The target is a SMODS-associated and fused to various effectors domain-containing protein from unclassified Caudoviricetes.

Target sequence: MTQTPPTVYVVQENPRINYTPAEKFGIVKFLTADEYSPSQHSIRNKRILEDVIRGLANFDPDRDYIVLSGNPIVMSFAFSLVLQRKGYLKALWYQSMDRDYVEVSFNPRTVLDLAD

Starting minibinder sequence: MSIFDILKEEFEDMSDAELADTLEFLKEQYKKYDENDEDGKFVRYFLKIIIEMVEKILEARKK

Modelled complex:
Amino acid sequence: MTQTPPTVYVVQENPRINYTPAEKFGIVKFLTADEYSPSQHSIRNKRILEDVIRGLANFDPDRDYIVLSGNPIVMSFAFSLVLQRKGYLKALWYQSMDRDYVEVSFNPRTVLDLAD
Amino acid sequence: MSIFDILKEEFEDMSDAELADTLEFLKEQYKKYDENDEDGKFVRYFLKIIIEMVEKILEARKK
Repeated sequence: MTQTPPTVYVVQENPRINYTPAEKFGIVKFLTADEYSPSQHSIRNKRILEDVIRGLANFDPDRDYIVLSGNPIVMSFAFSLVLQRKGYLKALWYQSMDRDYVEVSFNPRTVLDLAD
Repeated sequence: MSIFDILKEEFEDMSDAELADTLEFLKEQYKKYDENDEDGKFVRYFLKIIIEMVEKILEARKK
């Protein structure tokens, strides 16, 4: 194989959500099915963070996407991991009116270069 | 529309206690990244905005 197909990362799987519309962007991969609770110091919270680290090991910011869904704490952690790569990412945001995902890009390099 | 607008809506659904614990978590993550590291500066930029966002939500709830 000369290239890897895009992966659509869903950081926290919600079984009530239909992720099928995101499949047009790539192969959907779920990082955790467990719910992170910041009010509790638990083995589960640590395992969730470890699963996110492992699941994003092969993330390619030029190829792959992250779905903006679920717990914003775990999402922020995932973004921190991805931004270490090239300083940008592509995300997918669900549009309930259209029942479809749209791409939302985050590129702080543009902002930081201007601010410096 | 930016990812920060989307994340803000999710944080606004959290309780004050959850937001306070979240803020502590985010500040600990922020300390892990070196501002002199090229890779770390983008993460710190992101985290600083999220930390300020959560702080503003908590301030707005103080009445």

Every structure here, and every verdict on whether binding rises, falls or holds, is computed rather than measured.

## Positions 3 and 45

Is binding better or worse with valine in place of the binder's Ile3 and glutamate in place of Tyr45? Worse, the prediction says. Valine no longer reaches the target's Val104, while glutamate keeps Leu112 but gives up Phe106, Pro108 and Val111. A charged side chain probably suits this nonpolar patch poorly. The starting design remains the template, the design to which new mutations are added.

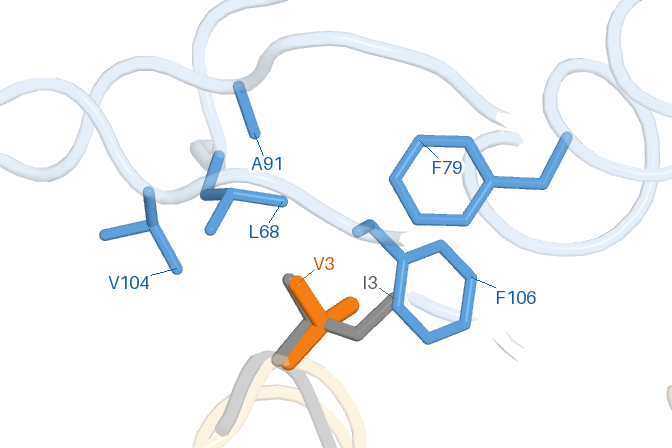
Valine replacing Ile3 near Leu68, Phe79 and Val104, with the old side chain gray, the new one orange and target residues blue. Only one of the repeated predictions is pictured each time, with dashes for its possible hydrogen bonds; only those that persist from model to model count as bonds in the text.

## Positions 22 and 41

How do tryptophan in place of Thr22 and leucine in place of Lys41 affect target recognition? Predicted recognition suffers greatly. Thr22 rests against the target's Ile73, and Lys41 only grazes Leu112. The variant yields no reliable bound structure, so crowding by tryptophan is only a guess. Neither mutation is kept.

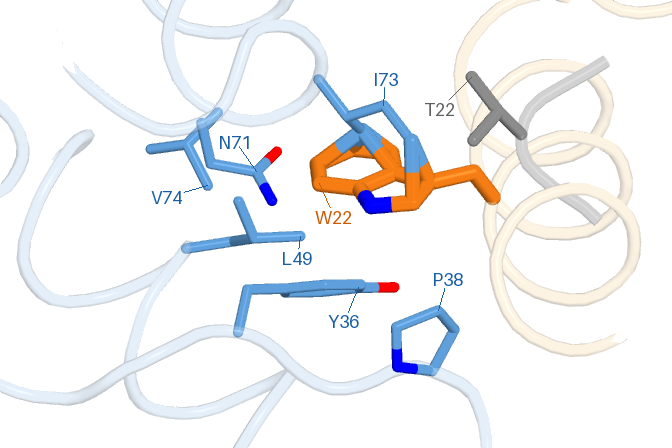
Tryptophan replacing Thr22 near the target's Pro38, Leu49 and Ile73.

## Positions 10 and 46

Do isoleucine in place of Glu10 and tyrosine in place of Phe46 leave binding intact? No, modelled binding is severely impaired, and the template stays. Glu10 lies against the target's Pro72, and Phe46 sits among Ser76, Phe79, Leu83 and Phe106. Burying a hydroxyl there could be costly, but the variant's placement is too uncertain to tell.

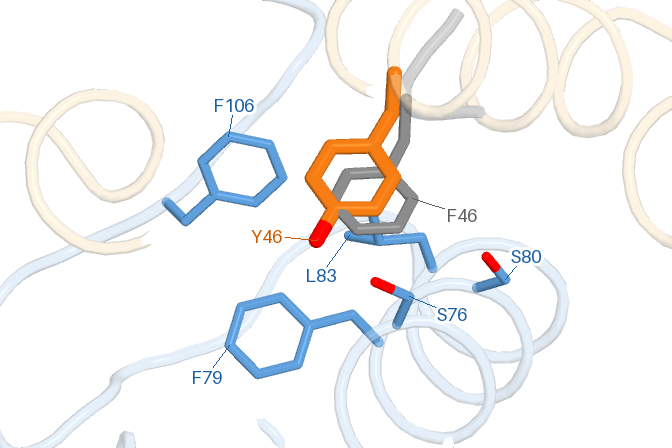
Tyrosine replacing Phe46 among the target's Ser76, Phe79, Leu83 and Phe106.

## Positions 6 and 39

Would you expect phenylalanine in place of Ile6 and lysine in place of Asp39 to destabilise the complex? No, it is predicted to be much more stable. On the first helix, phenylalanine keeps the target's Leu68 and Trp93 and adds Ser69 and Met75. Lysine meets Gln84, as aspartate did. The broader ring plausibly fills its site better, though the mutations are not separated. This becomes the template.

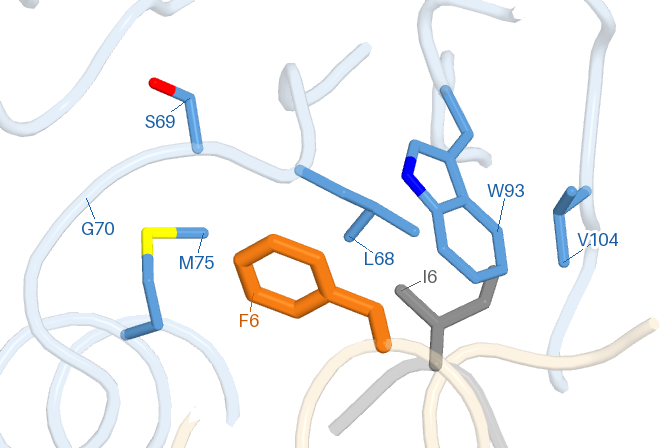
Phenylalanine replacing Ile6 beside the target's Leu68, Ser69, Met75 and Trp93.

## Positions 7 and 10

Does binding get worse or better with isoleucine in place of Leu7 and methionine in place of Glu10? Much worse, by prediction. Position 7 trades the target's Pro72 and Phe79 for Met75. Methionine adds Gly70 and Met75 to its Pro72 contact, but the binder's Met1, Asp5 and Phe6 lose contacts, suggesting that the first helix shifts. The template is unchanged.

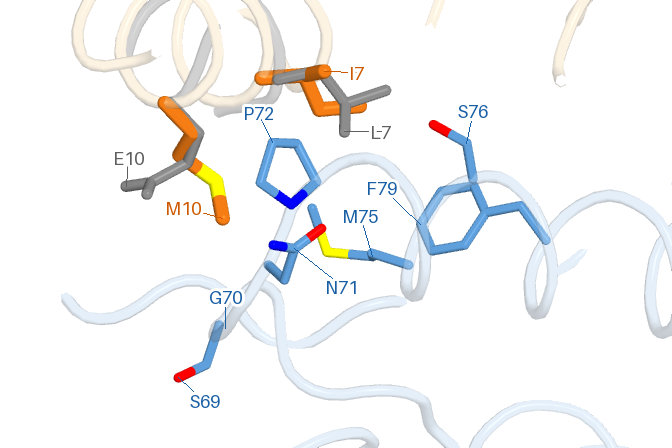
Methionine replacing Glu10 and isoleucine replacing Leu7 near the target's Pro72, Met75 and Phe79.

## Positions 7 and 42

What do phenylalanine in place of Leu7 and tyrosine in place of Phe42 do to recognition? It improves in the model. Phe7 adds the target's Met75 and Ser76 to Pro72 and Phe79. On the third helix, tyrosine preserves the ring's contacts with Gly87, Pro108, Arg109 and Leu112 and hydrogen-bonds to Asp113. Either gain could matter, and both mutations enter the template.

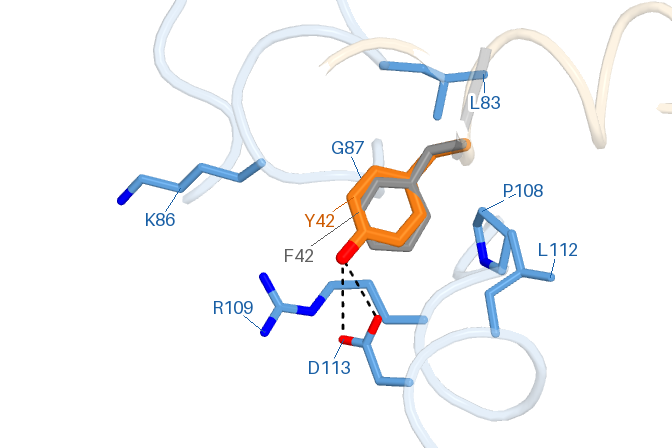
Tyrosine replacing Phe42 near the target's Pro108, Arg109, Leu112 and Asp113.

## Positions 10, 38 and 41

Does binding survive valine in place of Glu10, lysine in place of Glu38 and arginine in place of Lys41? Yes, and it is predicted to improve. Valine offers the target's Pro72 a compact nonpolar partner, and position 38, previously without a steady contact, brings positive charge near Asp113. Yet position 41 loses its salt bridge to Asp113 and only brushes Leu112, so the contacts explain the gain incompletely. All three mutations are carried forward.

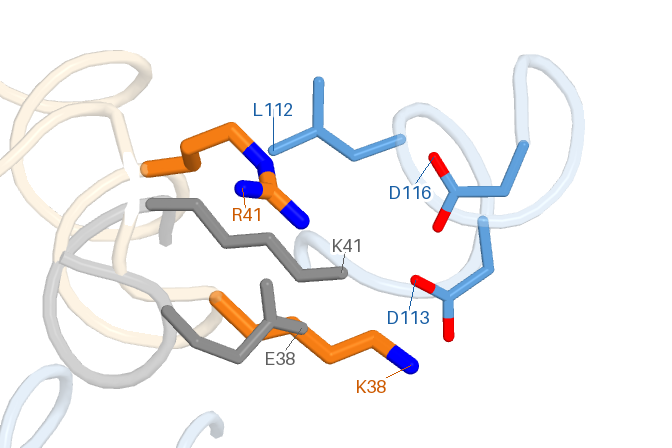
Arginine replacing Lys41 and lysine replacing Glu38 near the target's Leu112, Asp113 and Asp116.

## Positions 7 and 9

Should lysines in place of Phe7 and Glu9 destabilise the complex? Yes, severely, according to the calculation, which finds no dependable binding arrangement. Phe7 covers the target's Pro72, Met75 and Ser76, and Glu9 leans on Trp93. A charge in the largely nonpolar site of Phe7 is the likelier problem. The template stands.

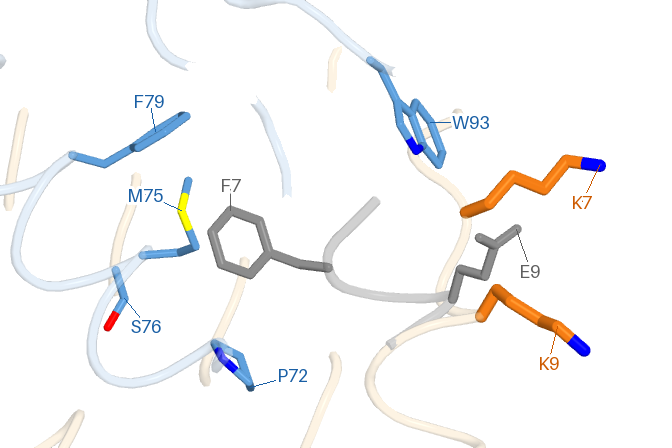
Lysines replacing Phe7 and Glu9, laid onto the template's pose near the target's Pro72, Met75 and Trp93.

## Positions 25 and 41

Which way does binding move with tyrosine in place of Phe25 and isoleucine in place of Arg41? Down, in the prediction. On the second helix, Phe25 touches the target's Leu49, Ile73 and Phe77, whereas tyrosine retains only Ile73. Its hydroxyl may fit this greasy patch badly. Isoleucine sits closer against Leu112, but the pair is dropped.

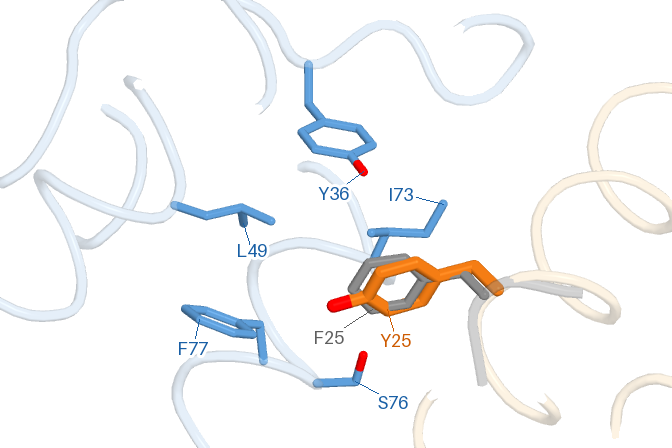
Tyrosine replacing Phe25 near the target's Leu49, Ile73 and Phe77.

## Positions 2, 6 and 26

How does recognition respond to asparagine in place of Ser2, methionine in place of Phe6 and phenylalanine in place of Leu26? It is expected to suffer. Position 2 remains peripheral, and position 26 meets the target's Ser76 more fully. However, methionine loses Ser69 and Met75, and the binder's Phe7 leaves Pro72 and Ser76. Removing the ring at position 6 may loosen the helix's fit. The template is retained.

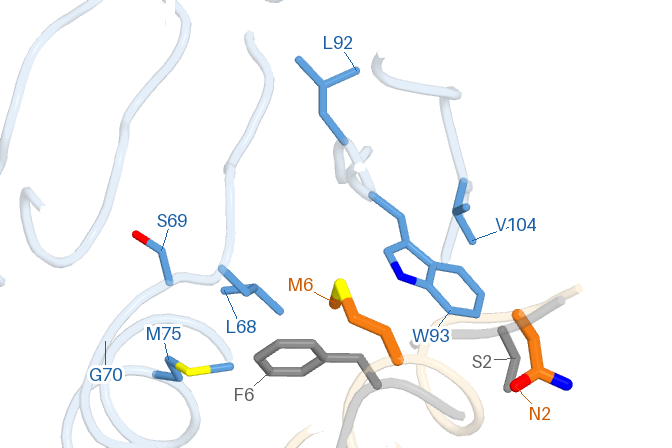
Methionine replacing Phe6 and asparagine replacing Ser2 near the target's Leu68, Met75 and Trp93.

## Positions 6, 46 and 47

Is binding preserved with tryptophan in place of Phe6, methionine in place of Phe46 and tyrosine in place of Leu47? Yes, predicted binding is essentially untouched. Tryptophan adds the target's Gly70 and Pro72 and hydrogen-bonds to the Leu68 backbone. Methionine keeps the partners of Phe46, and tyrosine hydrogen-bonds to the Ser76 backbone. The binder's Gln29 and Tyr33 lose contacts, perhaps offsetting these gains. The template does not change.

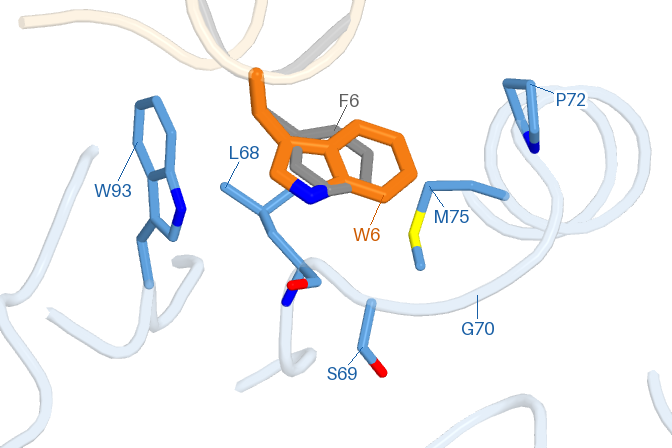
Tryptophan replacing Phe6 near the target's Leu68, Gly70, Pro72 and Trp93.

## Positions 6, 38 and 42

Would isoleucine in place of Phe6, glutamate in place of Lys38 and asparagine in place of Tyr42 destabilise the complex? Yes, computed stability falls sharply. Isoleucine loses the target's Ser69 and Met75, and asparagine holds only Pro108, forfeiting the Asp113 hydrogen bond. Glutamate's new salt bridge with Arg109 apparently cannot make up for the missing rings. None is adopted.

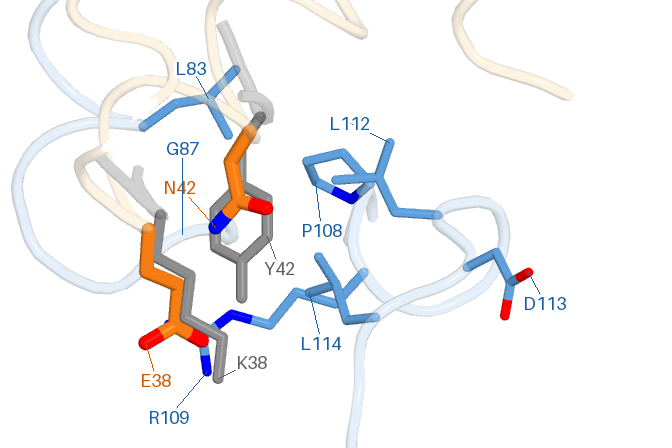
Asparagine replacing Tyr42 and glutamate replacing Lys38 near the target's Pro108, Arg109 and Asp113.

## Positions 29 and 39

Is binding worse or better with glutamate in place of Gln29 and leucine in place of Lys39? Neither, the model suggests. Position 29 still meets the target's Phe77. Leucine keeps Gln84 but loses Arg85, including a backbone hydrogen bond. That bond seems dispensable, which hints that Phe6 drove the earlier gain alongside Lys39. The template stays.

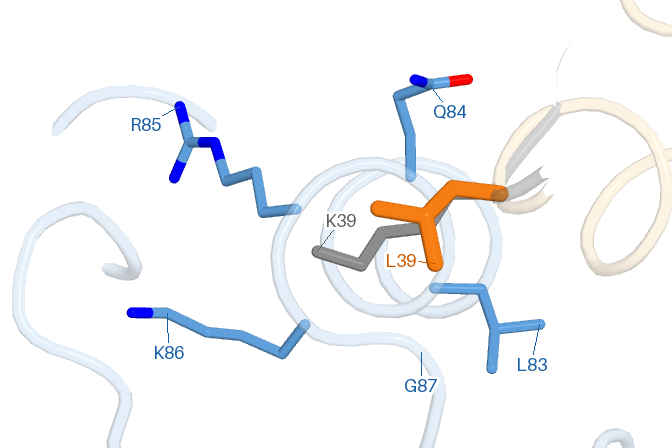
Leucine replacing Lys39 beside the target's Gln84 and Arg85.

## Positions 26 and 38

What happens to recognition with tyrosine in place of Leu26 and histidine in place of Lys38? Modelled recognition declines, so the pair is discarded. Where leucine skims the target's Ser76, tyrosine presses against it and hydrogen-bonds to the Pro72 backbone. Histidine stays on the fringe, and the binder's Arg41 gains a salt bridge with Asp113. These contacts do not explain the decline.

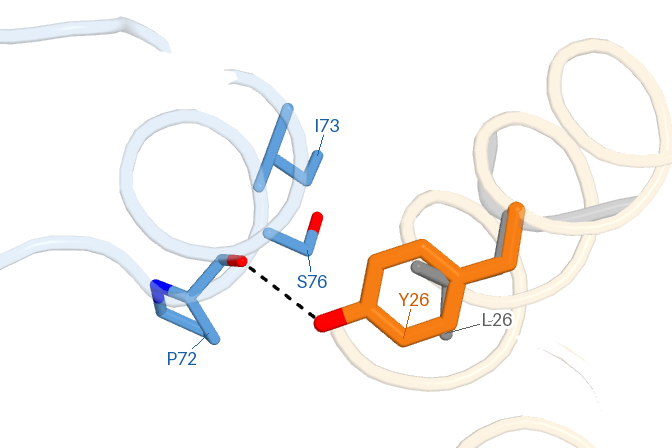
Tyrosine replacing Leu26 near the target's Pro72, Ile73 and Ser76.

## Positions 9, 26 and 40

Do glutamine in place of Glu9 and alanines in place of Leu26 and Gly40 leave binding intact? No, they are predicted to impair it. Position 9 keeps the target's Trp93, and position 40 still just reaches Gln84. Ala26 has no steady contact, while the binder's Phe6 loses Met75 and Phe7 loses Ser76. Leucine may support the binder's own packing, since larger and smaller replacements both accompany declines. The template holds.

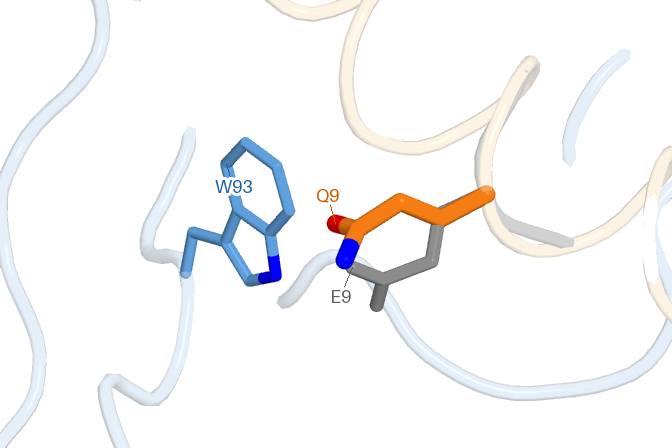
Glutamine replacing Glu9 beside the target's Trp93.

## Positions 3, 25 and 42

Would you expect valine in place of Ile3, threonine in place of Phe25 and histidine in place of Tyr42 to destabilise the complex? Yes, it is computed to be less stable. Valine keeps the same partners, but threonine loses the target's Leu49 and Phe77, and histidine loses Leu112 and the Asp113 hydrogen bond. Both probably fall short of surfaces the larger rings cover. The mutations are set aside.

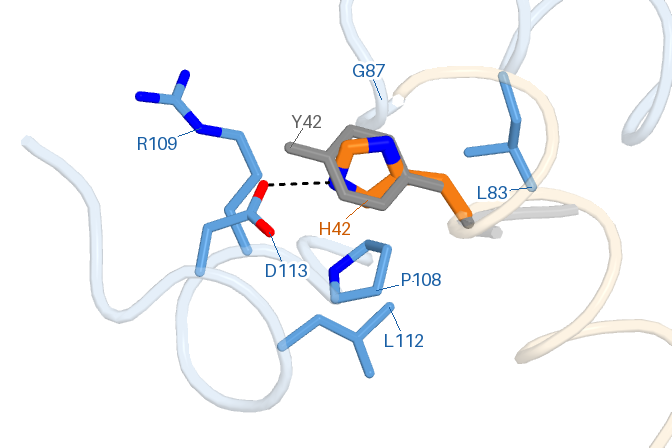
Histidine replacing Tyr42 near the target's Pro108, Leu112 and Asp113.

## Positions 2 and 45

Does binding gain or lose with tyrosine in place of Ser2 and isoleucine in place of Tyr45? It loses heavily in the prediction. Position 2 still hardly engages the target. Isoleucine keeps the target's Pro108 and Leu112 but misses Phe106, as glutamate did, and the binder's Phe7 and Tyr42 also lose contacts. Position 45 seems to need a ring's reach as well as nonpolar surface. The template remains.

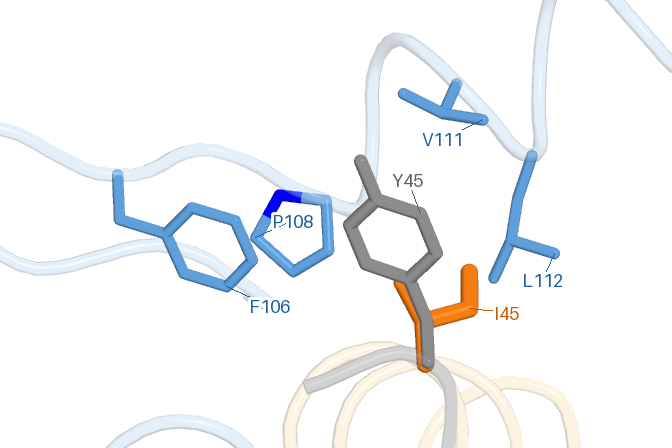
Isoleucine replacing Tyr45 near the target's Phe106, Pro108 and Leu112.

## Positions 4 and 10

How do methionine in place of Phe4 and phenylalanine in place of Val10 affect recognition? It is predicted to suffer badly. Methionine still touches the target's Phe106, and phenylalanine adds Gly70 to Pro72, but the binder's Met1 and Ile3 lose partners. As with methionine at position 10, extra bulk may displace the helix. Neither mutation is kept.

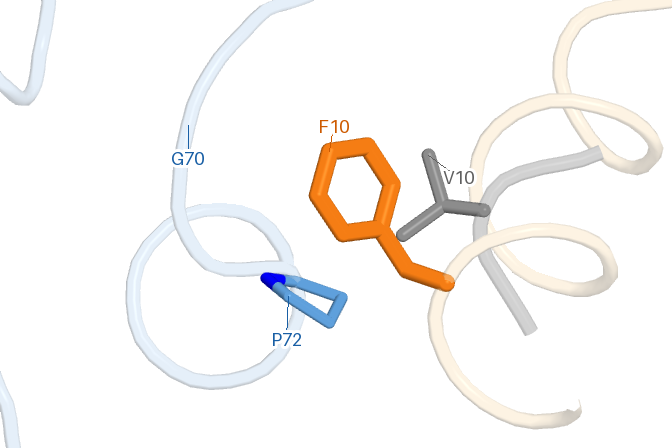
Phenylalanine replacing Val10 beside the target's Gly70 and Pro72.

## What the predictions favor

The best design overall carries Phe6, Phe7, Val10, Lys38, Lys39, Arg41 and Tyr42, and is predicted to bind far better than the start.

Final sequence: MSIFDFFKEVFEDMSDAELADTLEFLKEQYKKYDENDKKGRYVRYFLKIIIEMVEKILEARKK

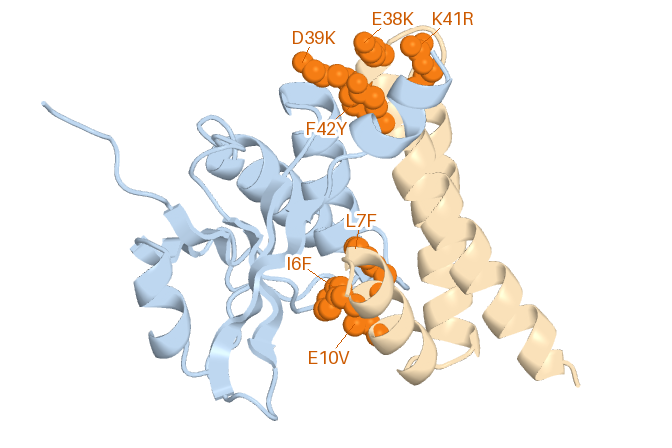
The final complex, with the target pale blue, the binder pale orange and side chains that differ from the start as orange spheres.

Because mutations came in groups, individual preferences are inferences. On the binder's first helix, the predictions favor aromatics at positions 6 and 7, covering the target's Leu68, Pro72, Met75 and Trp93. They favor keeping Ile3 and Phe4 against the target's Phe106 and a compact valine at position 10 beside Pro72. On the second helix, they favor Phe25 against the target's Leu49, Ile73 and Phe77, with Thr22 and Leu26 retained.

On the third helix, they favor Tyr42 reaching the target's Asp113, Tyr45 spanning Phe106, Pro108 and Leu112, and a nonpolar residue at position 46 beside Phe79 and Leu83. Binder positions 29 and 39 look more tolerant.

The changes to avoid are charge at positions 7 and 45, bulk at 10 and 22, hydroxyls at 25 and 46, and smaller side chains at 6, 25, 42 and 45. Added hydrogen bonds or salt bridges do not reliably improve predicted binding, least of all when nonpolar packing is lost.